Designing an antibody against a Cereibacter glyoxalase family protein

An aspartate stands out on a helix of this glyoxalase family protein from Cereibacter, a negative charge among alanines and a proline. The site runs from that helix onto neighbouring strands and loops, and the binder is an antibody Fv. Every structure and outcome here is a computer prediction of binding, and none is measured.

Target sequence: MIDQCSLHVTDLERSRCFYDAALGRLGIPTGRAARSGVHWVGDGVEAFSINEIRSGRNARQVREAHLAFVARSRPAVDAFHAAALRAGGRNDREPGLRPEYHPNYYAALVLDPDGHRIEAVCHTPD

Starting binder: VH: EVQLQESGPGLVKPGGSLSLSCAASGFTFRNAFMSWVRQTPERGLEWVAYIFYDNGDTYAPSTVKGRFTVSRDNAKNTLYLQMNSLTSEDTAVYYCAARRRHQSVLFAYWGQGTLVTVSS VL: DIQMTQSPASLSASVGDRVTITCRASENIRKNVAWYQQKPGKSPKLLVYNAKTLHEGVPSRFSGSGSGTDFSLTISSLQPEDFATYYCQHYYKMPWTFGSGTKLEIK

The aspartate is Asp78. Binder residues carry H: for the heavy chain or L: for the light chain, target residues have no prefix, and numbering is sequential along each chain. Each mutant is built on and compared with the reference, the best design so far.

1. Is the binder with H:Tyr50Leu/L:Asn32Gly predicted to be weaker or stronger? Result: Far weaker. In the reference, L:Asn32 of CDR-L1 hydrogen-bonds to Asn91, including its backbone, while H:Tyr50 of CDR-H2 makes no lasting target contact. The mutant cannot be placed reliably on the target. Glycine has no side chain to supply those bonds, a plausible cause, though H:Tyr50 might also support the binding loops.

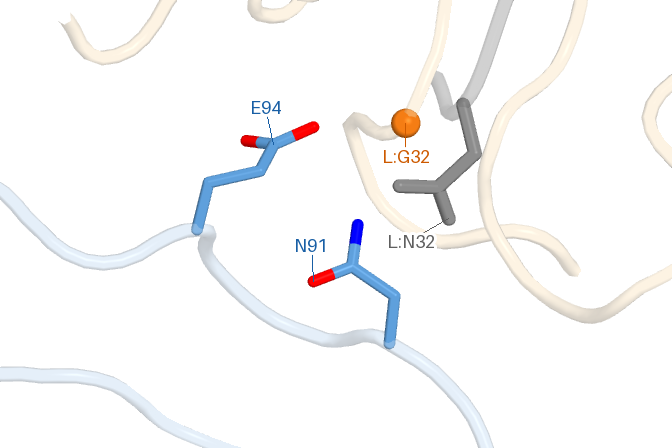
L:Asn32Gly near Asn91 and Glu94, with the old side chain in gray, the new residue in orange and target residues in blue. Throughout, dashed lines are the polar contacts of just the one model drawn; the text counts only contacts that most of the models share.

2. Does H:Tyr53Val favour predicted binding or disfavour it? Result: Disfavours it, heavily. H:Tyr53 in CDR-H2 lies across Pro75, Asp78 and Ala79, hydrogen-bonding to Asp78 and the Pro75 backbone. With valine, no dependable binding arrangement emerges. A short, branched side chain probably cannot cover this stretch of helix, and it has no hydroxyl to offer.

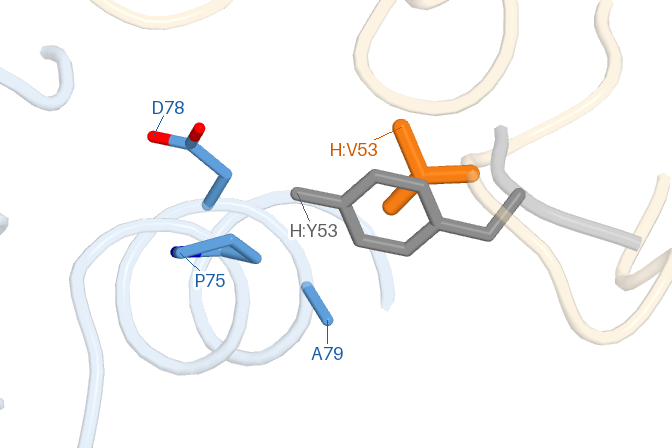
H:Tyr53Val, laid onto the reference pose, with Pro75, Asp78 and Ala79.

3. After H:Tyr59Asn/L:Asn32Asp, is the binder expected to attach better than before? Result: No, far less well. H:Tyr59 in CDR-H2 rests against Arg86, and L:Asn32 bonds to Asn91. The mutant's position is uncertain, so its contacts cannot be read. Asparagine lacks tyrosine's broad ring, while aspartate gives up a hydrogen-bond donor and brings negative charge near Asp92 and Glu94. Either could be responsible.

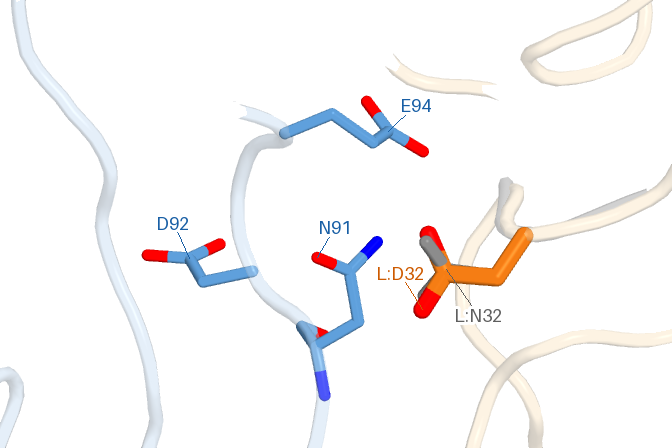
L:Asn32Asp, laid onto the reference pose, with Asn91, Asp92 and Glu94.

4. Weaker or stronger in the prediction: the binder with H:Arg101Tyr/L:Tyr92Arg? Result: Much weaker. H:Arg101 in CDR-H3 leans on Asp78 and forms a salt bridge with Asp126. L:Tyr92 in CDR-L3 lies against Arg90 and bonds backbone to backbone with Asn91. The mutant finds no convincing placement. It removes a positive charge from an acidic patch and adds one beside Arg90, and both changes may hurt.

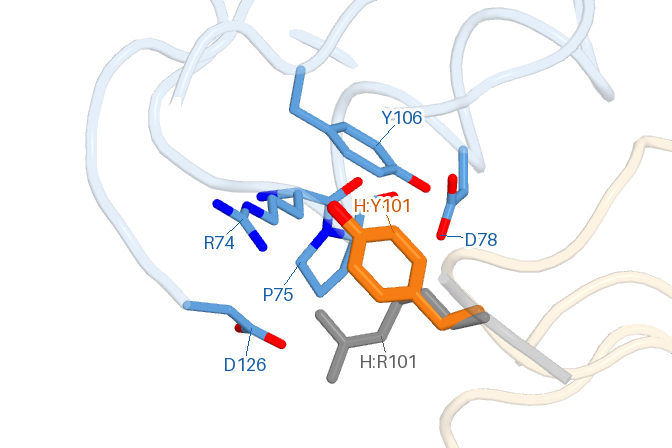
H:Arg101Tyr, laid onto the reference pose, with Arg74, Asp78, Tyr106 and Asp126.

5. Does H:Tyr53Ile help or hinder modelled binding? Result: Hinders it greatly. As with valine, the tyrosine's contacts with Pro75, Asp78 and Ala79 give way to an unsettled complex. Isoleucine's extra carbon brings no rescue, suggesting that this position needs the ring, the hydroxyl or both.

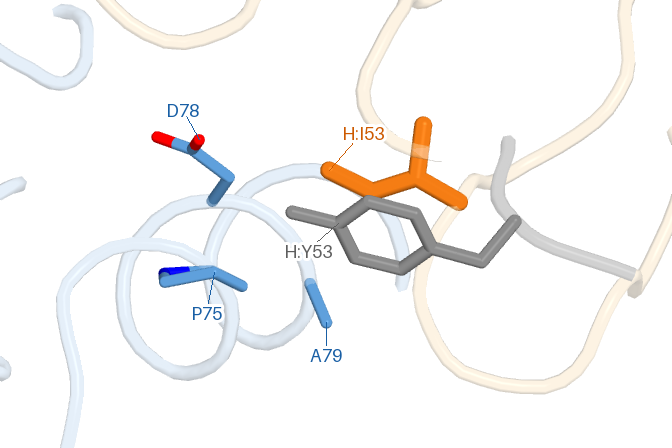
H:Tyr53Ile, laid onto the reference pose, with Pro75, Asp78 and Ala79.

6. Is the binder predicted to hold the target better after H:Phe33Trp/H:Gly56Asp? Result: Yes, it holds better. In CDR-H1, H:Phe33 meets Asp78, whereas the larger tryptophan reaches His81. Position H:56 in CDR-H2 only grazes Arg86, before and after, and H:Tyr53 loses its packing with Pro75. The broader ring may fit the helix better, or the new charge may attract Arg86, but their effects cannot be separated. This mutant becomes the reference.

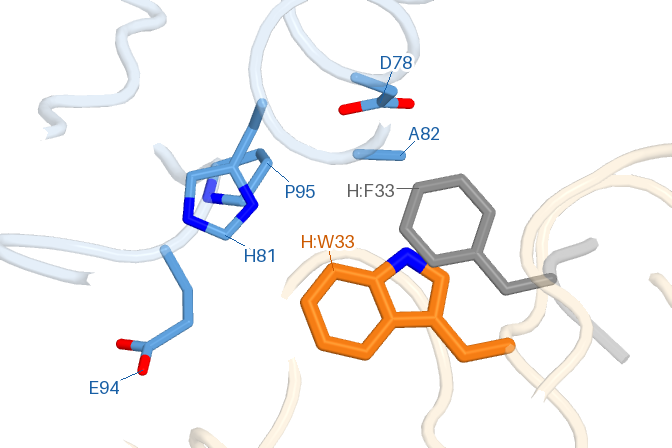
H:Phe33Trp with Asp78, His81, Ala82, Glu94 and Pro95.

7. Does the binder with H:Phe52Met/H:Arg101Asn come out weaker or stronger? Result: Far weaker, by prediction. H:Phe52 in CDR-H2 covers Ala82 and Arg86, but methionine keeps only Ala82. H:Arg101 here forms salt bridges with Asp78 and Asp126, while the shorter, neutral asparagine has no stable partner. New contacts from H:Trp33 to Pro95 and H:Tyr53 to Asp78 do not compensate. The lost charge pairing is a likely cause, although the lost ring may contribute.

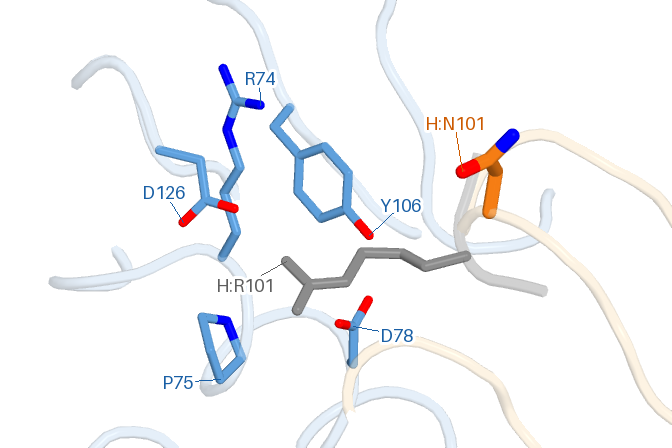
H:Arg101Asn with Arg74, Asp78, Tyr106 and Asp126.

8. Is L:Tyr91Arg expected to favour binding or disfavour it? Result: Disfavours it. The CDR-L3 tyrosine sits against Glu94, and arginine replaces that contact with a salt bridge. H:Tyr53 also gains a hydrogen bond to Asp78. These contacts look attractive and do not explain the decline, so a new charge pair is no guarantee of improvement.

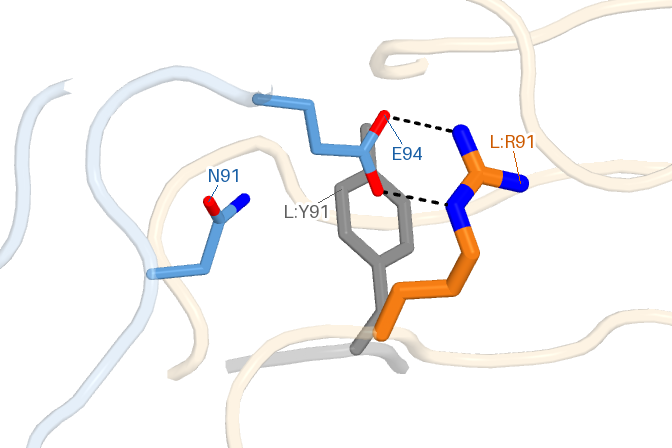
L:Tyr91Arg with Asn91 and Glu94.

9. Does the modelled binder attach better after L:Met94Leu? Result: No, about as before. The methionine in CDR-L3 only brushes Leu85, while leucine settles against Leu85 and Arg86. Either hydrophobic side chain seems acceptable at this end of the helix, and the reference keeps methionine.

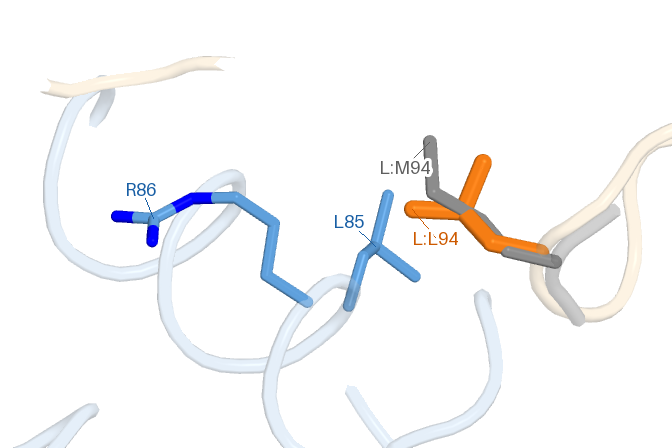
L:Met94Leu with Leu85 and Arg86.

10. Weaker or stronger, as computed: the binder with H:Phe52Ile/H:Val105Leu? Result: Weaker. Isoleucine at H:52 keeps Ala82 and trades Arg86 for Ala79. In CDR-H3, H:Val105 touches Glu94, but leucine makes no persistent contact, and H:Trp33 slips off His81. Both mutations preserve hydrophobic character, so shape probably matters, though neither can be singled out.

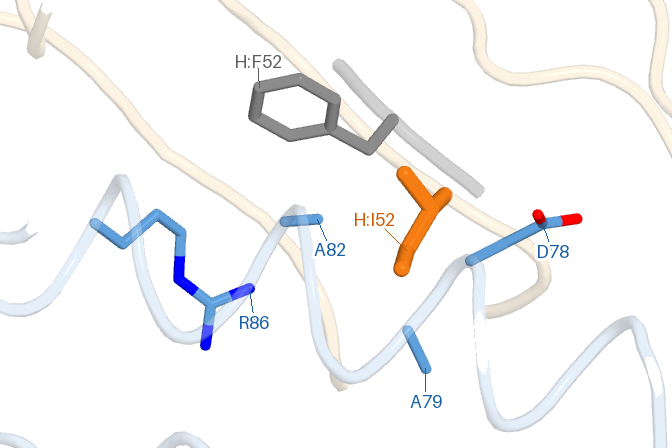
H:Phe52Ile with Asp78, Ala79, Ala82 and Arg86.

11. Does H:Asp57Leu work for or against predicted binding? Result: For it. The CDR-H2 aspartate forms a salt bridge with Arg86, whereas leucine nestles against Arg25 and Ala83. H:Phe52 also loses contact with Arg86. An exposed salt bridge competes with water and can be worth little, so covering alanine and the carbon stem of an arginine may pay better. This mutant becomes the reference.

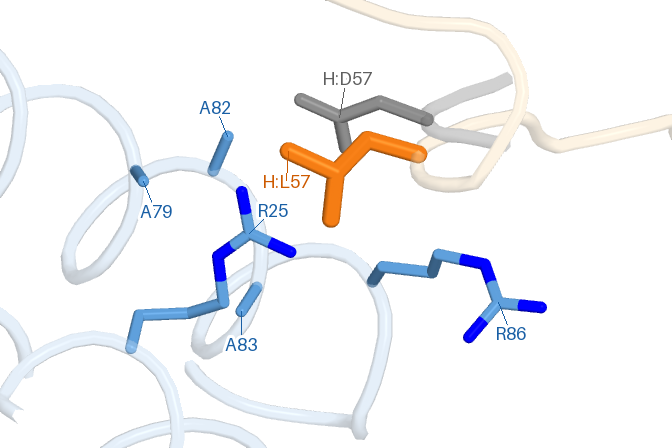
H:Asp57Leu with Arg25, Ala79, Ala82, Ala83 and Arg86.

12. After L:Arg30Phe/L:Tyr92Thr, should we expect the binder to attach better? Result: No, less well. L:Arg30 in CDR-L1 pairs with Asp92 and touches Leu111, though it sits near the like-charged Arg117. Phenylalanine keeps only the Leu111 contact. Threonine at L:92 retains the Arg90 contact and the backbone bond to Asn91 but lacks tyrosine's reach to Leu111. The lost salt bridge, the lost packing or both may outweigh any relief from repulsion.

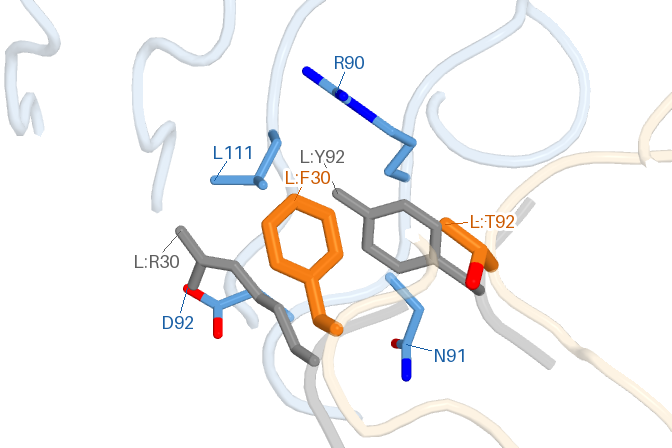
L:Arg30Phe/L:Tyr92Thr with Arg90, Asn91, Asp92 and Leu111.

13. Is the binder with H:His102Tyr/L:Lys93Ser modelled as weaker or stronger? Result: Neither. H:His102 in CDR-H3 has no regular partner, and tyrosine adds a hydrogen bond to Asp126. L:Lys93 in CDR-L3 lies along Arg90, while serine merely skims Gly89 and Arg90. A gain and a loss may cancel, or both may be minor. The reference stays.

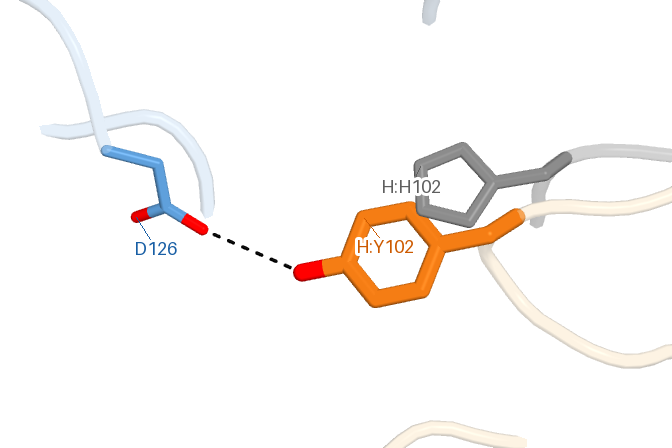
H:His102Tyr with Asp126.

14. Does L:Arg30Lys/L:Tyr91Arg favour or disfavour computed binding? Result: Favours it. Lysine only grazes Asp92 and Leu111, giving up arginine's salt bridge but also its close approach to Arg117. Position L:91 touches Asn91 and Glu94 lightly with either residue. Elsewhere, H:Phe52 gains Asp78 and Ala79 and H:Tyr53 bonds to Asp78, while H:Trp33 loses His81 and H:Tyr53 loses Ala82. Eased repulsion or a reseated heavy chain may help, but the contacts give no clear explanation. L:Tyr91Arg alone lowers predicted binding in mutant 8, on an earlier reference, so its effect may depend on its surroundings. Both mutations are kept.

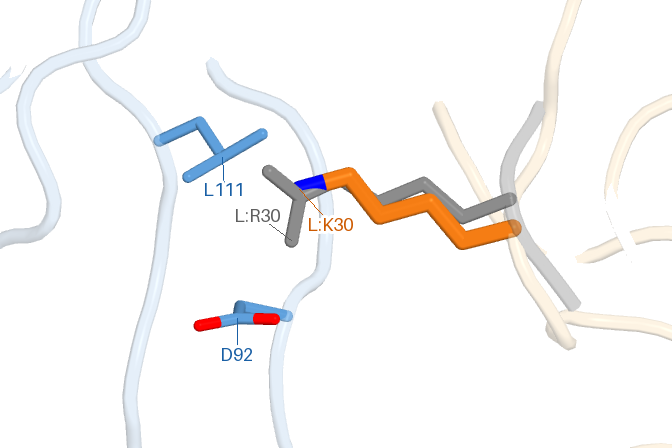
L:Arg30Lys with Asp92 and Leu111.

The best design is mutant 14, which carries H:Phe33Trp/H:Gly56Asp/H:Asp57Leu/L:Arg30Lys/L:Tyr91Arg. It is predicted to bind far better than the starting binder, and its interface is modelled with confidence.

Final binder: VH: EVQLQESGPGLVKPGGSLSLSCAASGFTFRNAWMSWVRQTPERGLEWVAYIFYDNDLTYAPSTVKGRFTVSRDNAKNTLYLQMNSLTSEDTAVYYCAARRRHQSVLFAYWGQGTLVTVSS VL: DIQMTQSPASLSASVGDRVTITCRASENIKKNVAWYQQKPGKSPKLLVYNAKTLHEGVPSRFSGSGSGTDFSLTISSLQPEDFATYYCQHRYKMPWTFGSGTKLEIK

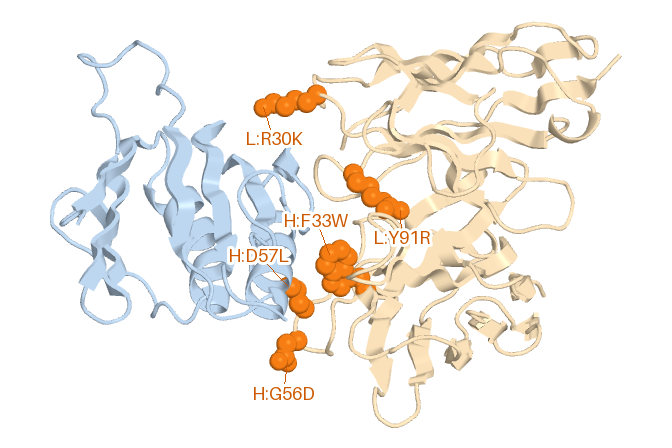
The final complex, with the target in pale blue, the binder in pale orange and side chains that differ from the start as orange spheres.

What does this target want from a binder? Along the helix, the predictions favour aromatic cover: H:Tyr53 bonding to Asp78, H:Phe52 over Asp78, Ala79 and Ala82, H:Trp33 against Asp78 and Pro95, and H:Tyr59 against Arg86. They prefer leucine to aspartate at H:57, beside Ala82, Ala83 and Arg86, and accept methionine or leucine at L:94 near Leu85. The acidic loop residues are met by arginines, with H:Arg101 pairing with Asp126 and H:Arg99 with Glu94, which H:Val105 also touches. On the strand, the favoured design keeps L:Asn32 bonded to Asn91, and L:Tyr92 against Arg90 with its backbone bond to Asn91.

The predictions argue most directly against valine or isoleucine at H:53. They also discourage replacing H:Phe52, H:Arg101, L:Asn32 or L:Tyr92, although that evidence comes from paired mutations. Finally, they give no reason to pursue salt bridges for their own sake, since adding one can lower predicted binding and trading one for hydrophobic packing can raise it.